# Mutating a minibinder against a NadR/Ttd14 AAA domain protein

The target is a NadR/Ttd14 AAA domain-containing protein from Chloroflexota, possibly a single domain of it.

Target sequence: MTPAPRLPKVAIVGPCAAGKSTLAAGLRRHGFTVKEVVQEHSFVPDLWRVFFRPDVLIYLDASYTTGTRRKNLDWLERDHAEQVSRLAHARQHCNLYLPTDDLTPEQVLQRALEALGRSRSSEV

The site combines a largely hydrophobic helical patch (Leu47, Arg49, Val50, Phe51), a strand bearing Lys35, and loops that include Lys9, Val38, His41 to Val44, and Arg53. The binder is a 94-residue minibinder.

Starting sequence: SPLSEKAIIGLAVLKLALKSGLYDAHMEKNGADSFFDLSDKQVAELAKKFKGKKVDRNVSQKEAQSFVDRAEANGFDPKKATRYLEILYRGVFQ

Folding the sequences together gives this model.
């Protein structure tokens, strides 16, 4: 059995209510070093690179309608659009883009785990 | 109170550094996972790489305050964030 490679360092960005905290908790349970980066409120387009230098950047996406419903947010569609604008650089450069509107938190976690470098079967 | 003009222009220096390969090389050289893992000296060393280079000073008090607020939201000391912006300014312009 070859030695297991070091787990990649993960950063998660995305608009409000995209499920960043839930995914981060799931990934941490699987041993990953994970940081949620508050890019959606930043005027610096690539702020995510300042707070944490990840091996993998995950962009979690949720539409305005889905985010509003999930968190009962009192916000406008333009507020969501502004967050998306602040996230444009991260979206363009992410290693993994996960649209979450039609996924459960467990499905999101499984998609992220599959992408994070399972080089062998799930029994490993 | 409002951020100093040095801190505001320091953000412009940071934005230039992020755009260039020099930020990533500097972070790799120093084994830093975060800008805030750098020492004050290491931040000054990064800044000096941009002496004599054109710095787009189109940054605002609101933008600089947002950077400091976002650093705090990500678990970093806002006073350290402000100090680092000022070091970036001094390393380029002084």
């Amino acid at each position: 059995m070859t030695p297991a490679p070091r787990l990649p360092k993960v950063a998660i960005v995305g608009p409000c209510a995209a499920g960043k905290s839930t995914l981060a908790a799931g990934l941490r349970r699987h041993g990953f070093t994970v940081k949620e980066v508050v890019q959606e409120h930043s005027f610096v387009p690539d702020l995510w690179r300042v707070f944490f230098r990840p091996d993998v950047l995950i962009y979690l996406d949720a539409s305005y309608t889905t985010g509003t419903r999930r968190k009962n947010l009192d916000w406008l569609e333009r507020d969501h659009a502004e967050q998306v604008s602040r996230l444009a650089h991260a979206r363009q450069h992410c290693n993994l883009y996960l649209p979450t509107d039609d996924l459960t938190p467990e499905q999101v976690l499984q998609r992220a785990l599959e992408a994070l470098g399972r080089s062998r079967s799930s029994e490993v | 109170s409002p951020l100093s003009e040095k801190a505001i222009i320091g953000l412009a220096v940071l934005k230039l550094a992020l755009k260039s390969g020099l930020y990533d090389a500097h972070m790799e050289k120093n084994g830093a996972d975060s800008f805030f893992d750098l020492s004050d000296k290491q931040v000054a060393e990064l800044a000096k790489k941009f002496k004599g280079k054109k710095v787009d000073r189109n940054v605002s008090q609101k933008e600089a305050q947002s950077f400091v607020d976002r650093a705090e939201a990500n678990g970093f000391d806002p006073k350290k964030a402000t100090r680092y912006l000022e070091i970036l300014y001094r390393g380029v312009f002084q």

All structures and binding outcomes here are computational estimates, and none has been measured. Each variant is compared with the parent sequence, meaning the best design so far. Mutations are always in the binder.

## Ala17 to Met

Ala17, in helix 1, makes no consistent contact with the target. The mutation is predicted to be neutral, and the parent stays. Methionine also finds no steady partner, which probably explains the result.

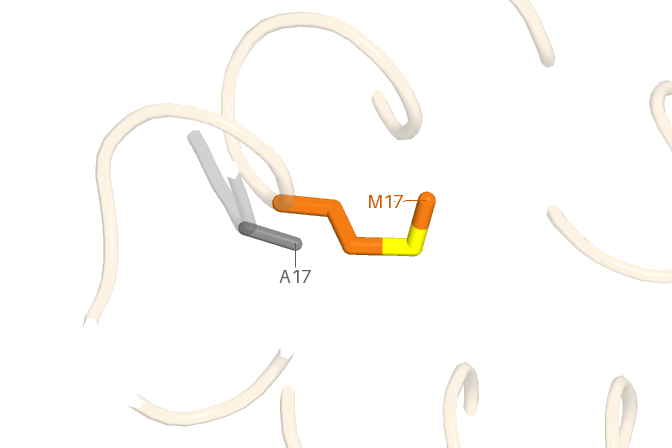
Ala17 to Met, with the old side chain gray and the new one orange; target residues, blue in the close-ups, are too distant to appear here. In every panel, a dashed line is a polar contact in that particular model; some don't hold up in repeat predictions, and the text doesn't count them.

## Glu28 to Phe, Asp33 to Phe and Ser34 to Arg

Glu28, in helix 2, grazes target Arg53. In the following loop, Asp33 forms a salt bridge with target Lys9 and a backbone hydrogen bond with Arg53, while Ser34 bonds to the target's Phe51 backbone.

The combination is predicted to be highly damaging and is dropped. No reliable binding mode emerges. Losing the salt bridge may contribute, but the mutations cannot be judged separately.

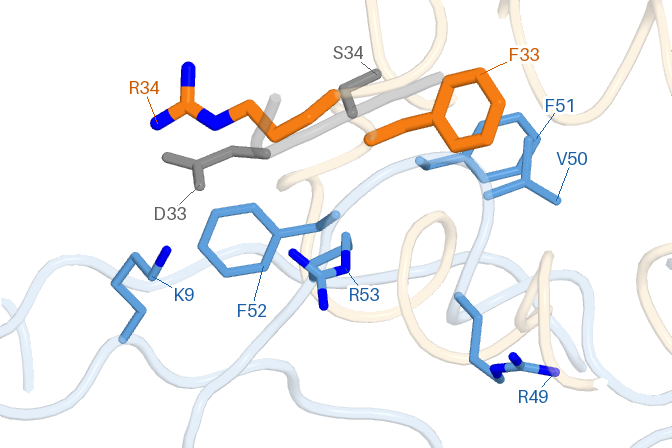
Ser34 to Arg and Asp33 to Phe, overlaid on the parent's pose near target Lys9 and Arg49 to Arg53.

## Arg70 to Ile

Arg70, in helix 4, lies against target His41, Ser42, Leu47 and Phe51. Isoleucine outperforms it by a wide margin in silico and enters the parent sequence.

The new side chain touches the same residues, so the gain probably comes from chemistry. Arginine has no salt bridge here to repay the cost of partly burying its charge, whereas isoleucine suits the leucine and phenylalanine beside it.

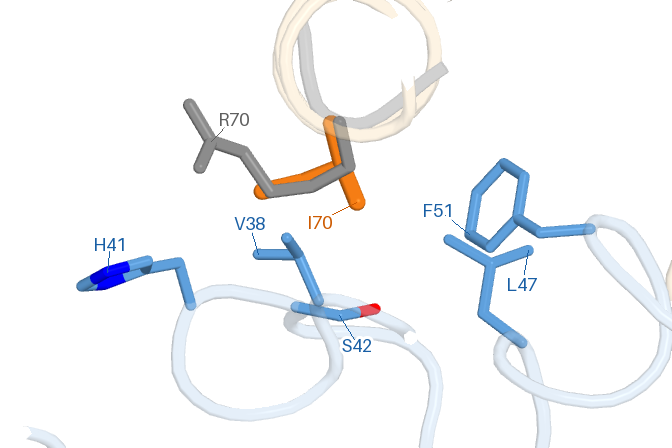
Arg70 to Ile among target Val38, His41, Ser42, Leu47 and Phe51.

## Asp33 to Trp, Ser34 to Met and Phe35 to Val

Asp33 pairs with target Lys9 and Arg53 and touches Phe52. Ser34 rests on target Phe51, and Phe35 holds Val50 through packing and a backbone hydrogen bond.

Binding is predicted to weaken sharply, so the parent is kept. The variant cannot be placed with confidence. Removing both a charge pair and an aromatic side chain plausibly unsettles the loop.

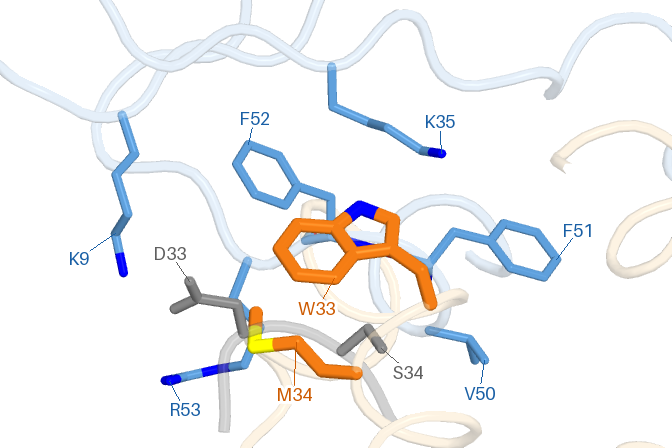
Asp33 to Trp and Ser34 to Met, overlaid on the parent's pose near target Lys9, Lys35 and Val50 to Arg53.

## Leu11 to Phe, Lys62 to Arg and Ile70 to Met

Leu11, in helix 1, has no stable target contact. In helix 4, Lys62 leans on target Phe43, and Ile70 sits between His41, Ser42, Leu47 and Phe51.

Together the mutations are predicted to be beneficial, and all are carried forward. Phe11 reaches target Val44, while Arg62 and Met70 keep their predecessors' partners. The added hydrophobic contact may help, though this variant cannot assign the credit.

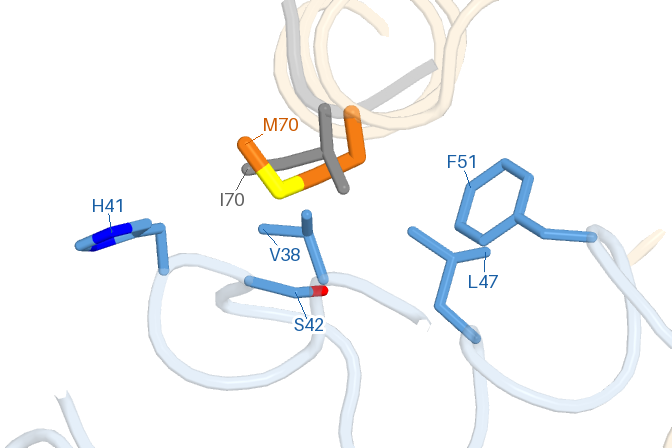
Ile70 to Met beside target Val38, His41, Ser42, Leu47 and Phe51.

## Ser66 to Asn

Ser66, in helix 4, touches target Phe43. Asparagine is predicted to strengthen binding and joins the parent sequence.

It contacts target Ser42 and Phe43 and hydrogen bonds to the backbone at His41 and Phe43. Loops often leave backbone groups available, and the longer amide side chain probably reaches ones that serine cannot.

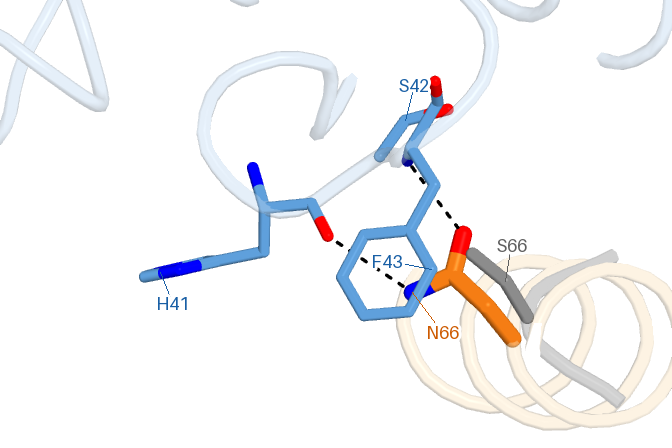
Ser66 to Asn against target His41, Ser42 and Phe43.

## Met70 to Thr

Met70 spans target His41, Ser42, Leu47 and Phe51. Threonine is predicted to be tolerated without a clear gain, so methionine stays.

Thr70 retains only the Phe51 contact. That this costs so little suggests that being uncharged matters more here than filling the space.

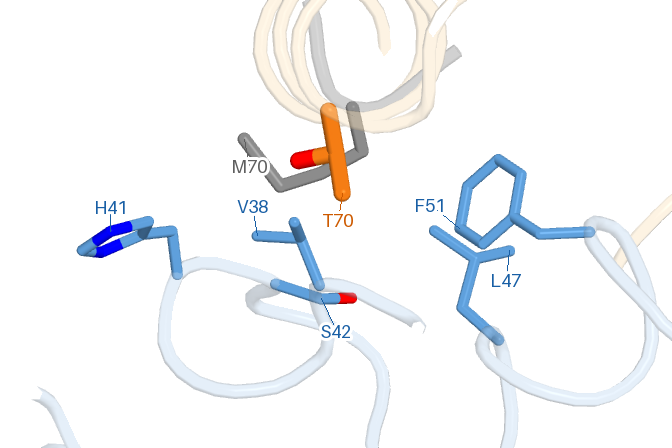
Met70 to Thr near target Val38, His41, Ser42, Leu47 and Phe51.

## Phe11 to Leu, Arg62 to Lys and Met70 to Arg

Phe11 now covers target Val44 and Leu47, Arg62 meets Phe43, and Met70 lies between His41, Ser42, Leu47 and Phe51. Restoring the starting residues underperforms badly in silico, and the parent stands.

Leu11 only brushes target Val44, while Lys62 and Arg70 keep the same neighbors. Given the earlier isoleucine result, the returning charge at 70 is the likeliest cause, although losing the ring at 11 may contribute.

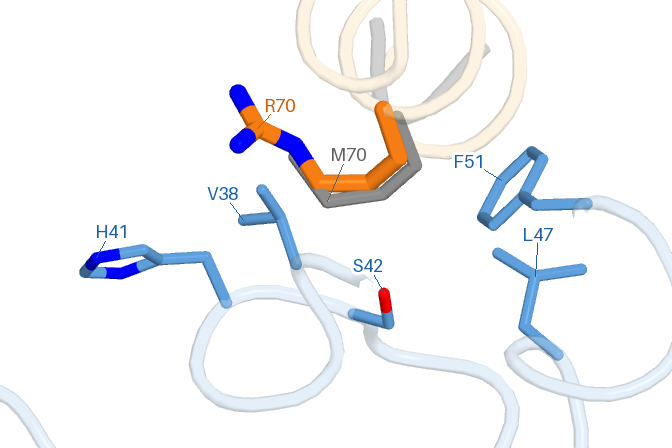
Met70 to Arg among target Val38, His41, Ser42, Leu47 and Phe51.

## Met70 to Glu

An acid replaces the methionine that contacts target His41, Ser42, Leu47 and Phe51. This is predicted to be deleterious and is not kept.

Glu70 gains a hydrogen bond to target Ser42 but loses Leu47. The bond probably cannot pay for stripping water from a carboxylate, so charge of either sign seems unwelcome here.

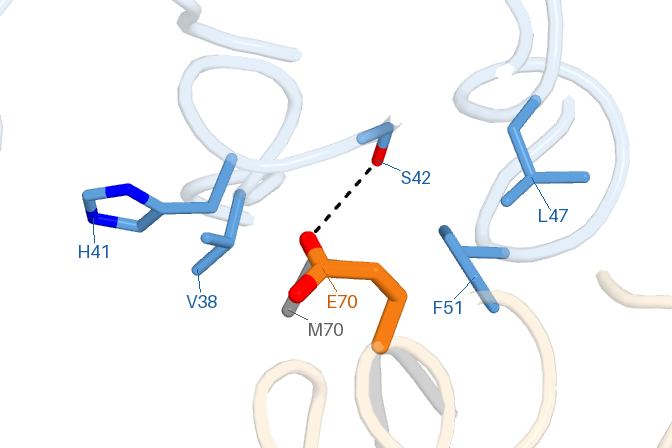
Met70 to Glu among target Val38, His41, Ser42, Leu47 and Phe51.

## Ala32 to Glu

Ala32, in the loop, makes only glancing contact with target Arg53. The predicted effect is neutral, leaving the parent unchanged. Glutamate also just skims Arg53 and forms no salt bridge, so the opposite charges apparently gain little from each other.

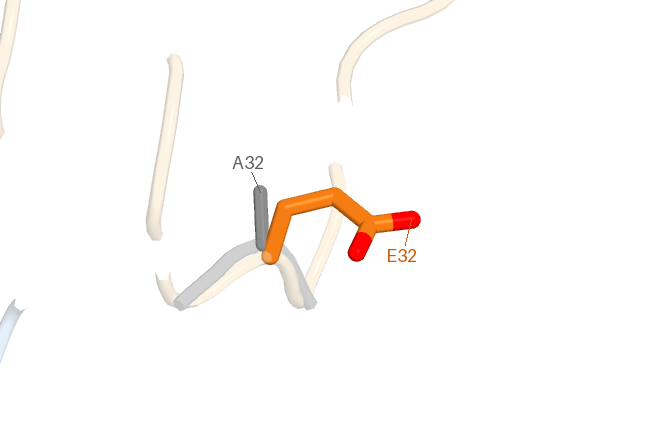
Ala32 to Glu, with no target residue near enough to draw.

## Asn74 to Ser

Asn74, in helix 4, touches target Val38 and Phe51. Its side chain hydrogen bonds to the Val38 backbone, and its own backbone bonds to target Lys35.

Serine is predicted to weaken binding greatly and is discarded. It keeps only the Phe51 contact, probably because it is too short to reach the target backbone as the amide does.

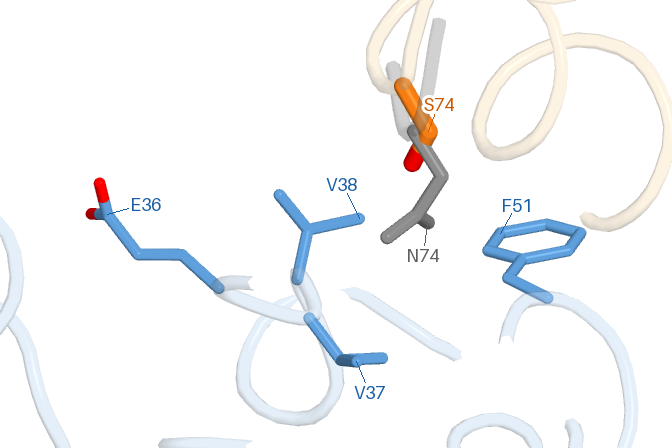
Asn74 to Ser near target Glu36, Val37, Val38 and Phe51.

## Arg62 to Lys

Arg62 rests against target Phe43. Lysine performs about equally in silico, and arginine stays.

Either long, basic side chain can lie against the ring. This suggests that positions 11 and 70 account for the earlier combined results involving 62.

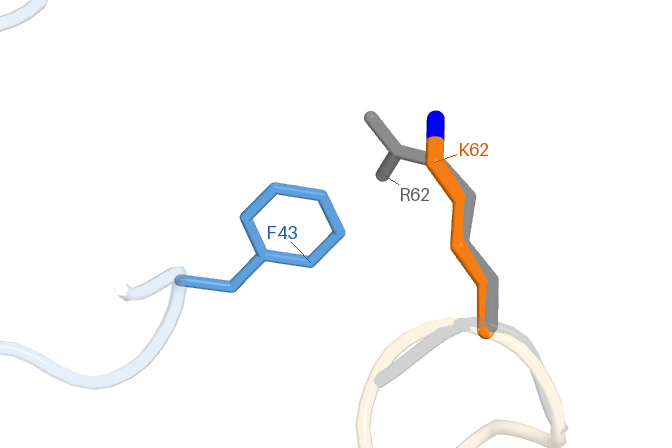
Arg62 to Lys beside target Phe43.

## Leu22 to Lys

Leu22, in helix 2, has no lasting contact with the target. Lysine is predicted to be tolerated but brings no clear benefit and is not adopted. It likewise stays off the interface, where a charge presumably costs little.

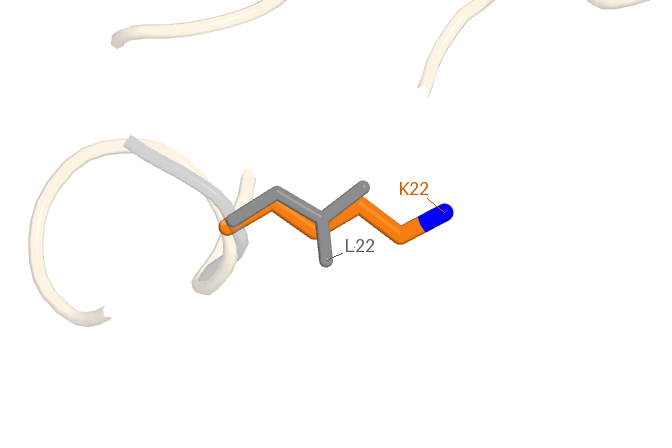
Leu22 to Lys, with no target residue close enough to show.

## Ser34 to Leu, Phe35 to Ile and Phe36 to Ile

Ser34 and Phe36 both contact target Phe51, while Phe35 sits against Val50 and bonds to its backbone. A severe loss of binding is predicted, and the parent is retained.

No trustworthy pose is found. The replacements are all hydrophobic, so the loop may need the shape of its aromatic rings or a small residue at 34.

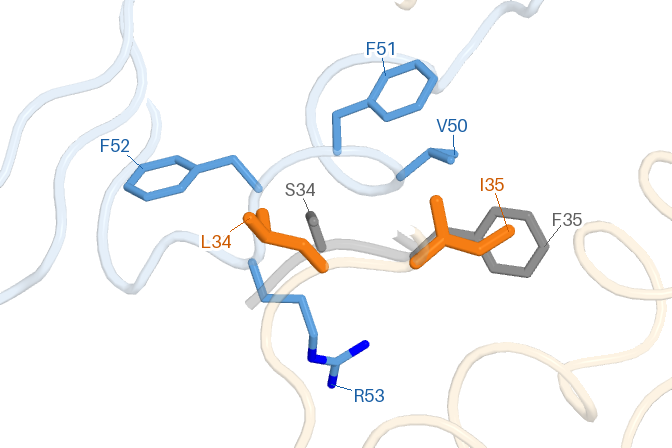
Ser34 to Leu and Phe35 to Ile near target Val50, Phe51, Phe52 and Arg53.

## Ala71 to Glu

Ala71, in helix 4, sits at the edge of contact with target Phe51. Glutamate is predicted to be very damaging and is rejected.

Glu71 presses against the ring, while the binder's helix 1 loses contacts with target Val44, Asp46 and Leu47. A larger, charged group on this hydrophobic surface probably shifts the whole binder.

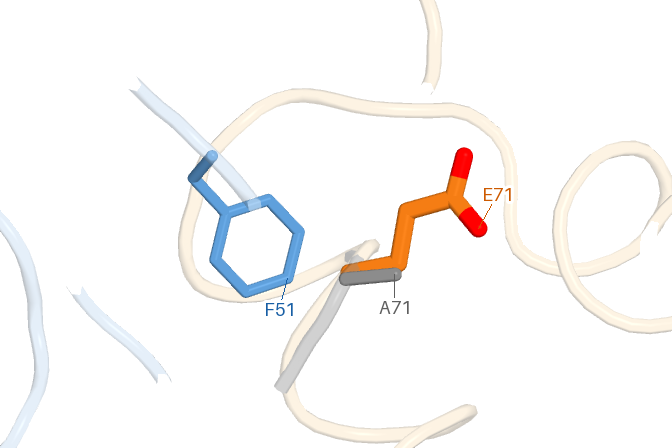
Ala71 to Glu beside target Phe51.

## Glu28 to Arg, Ser34 to Gly and Asn74 to Gln

Glu28 grazes target Arg53, Ser34 touches Phe51, and Asn74 bonds to Lys35 and the Val38 backbone. The variant underperforms in silico and is set aside.

Arg28 and Gly34 make only faint contacts. Gln74 bonds to the target backbone at Glu36 and Val38 but loses Lys35, and helix 1 again sheds contacts. The longer amide or a more flexible loop could be responsible.

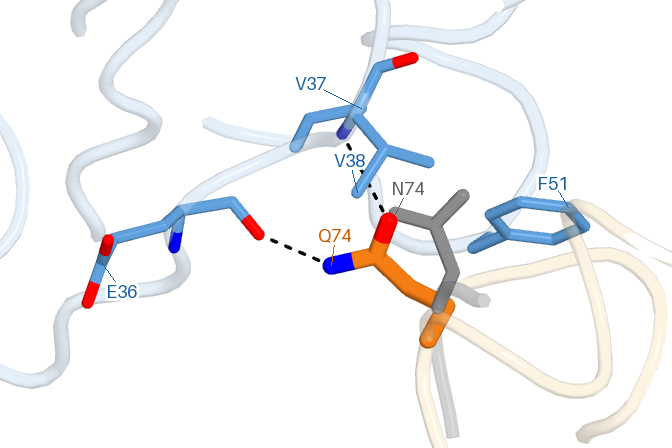
Asn74 to Gln near target Glu36, Val37, Val38 and Phe51.

## Met27 to Tyr, Asp33 to Val and Asn74 to Trp

Met27, in helix 2, lies against target Arg53. Asp33 supplies the salt bridge to target Lys9, and Asn74 the bond to the Val38 backbone.

This set is predicted to be strongly deleterious and is not carried forward. The model finds no dependable pose, perhaps because polar anchors disappear from both the loop and helix 4.

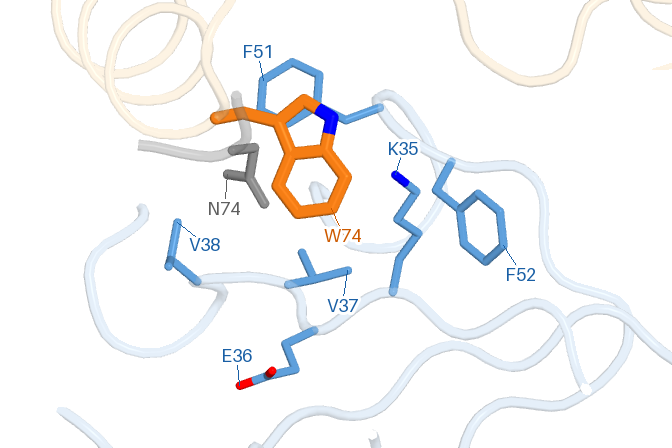
Asn74 to Trp near target Lys35 to Val38, Phe51 and Phe52.

## What the target wants from a binder

The best design carries Leu11 to Phe, Lys62 to Arg, Ser66 to Asn and Arg70 to Met. It is predicted to bind far better than the start, with a confidently modelled interface.

Final sequence: SPLSEKAIIGFAVLKLALKSGLYDAHMEKNGADSFFDLSDKQVAELAKKFKGKKVDRNVSQREAQNFVDMAEANGFDPKKATRYLEILYRGVFQ

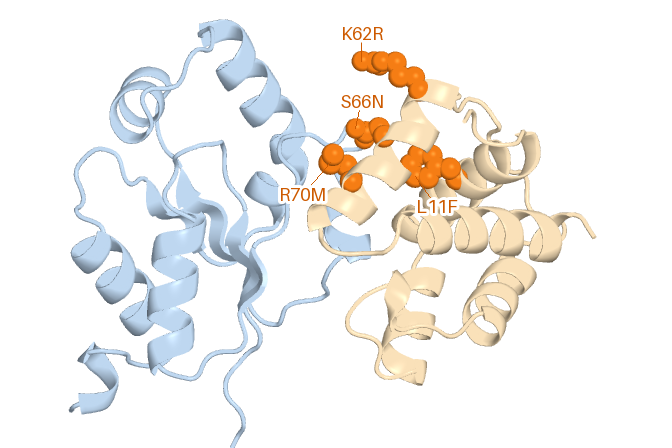
The final complex, with the target pale blue, the binder pale orange and the side chains that differ from the start as orange spheres.

The predictions favor uncharged side chains around target Leu47, Val50 and Phe51. Binder Phe35, Phe36, Phe67 and Phe76 cover this patch, with Leu18 and Phe11 alongside. Position 70 accepts Ile, Met or Thr, and 71 does much better as Ala than Glu.

At the rim, they favor asparagines at binder positions 66 and 74, which hydrogen bond to the target's backbone. Position 62 takes Arg or Lys against target Phe43, while the changes tried at 17, 22 and 32 matter little.

The predictions argue against charge at 70 or 71, shortening Asn74, and rewriting the loop from Asp33 to Phe36. That loop pairs with the target's backbone and with its Lys9, though its residues were only ever mutated in combination.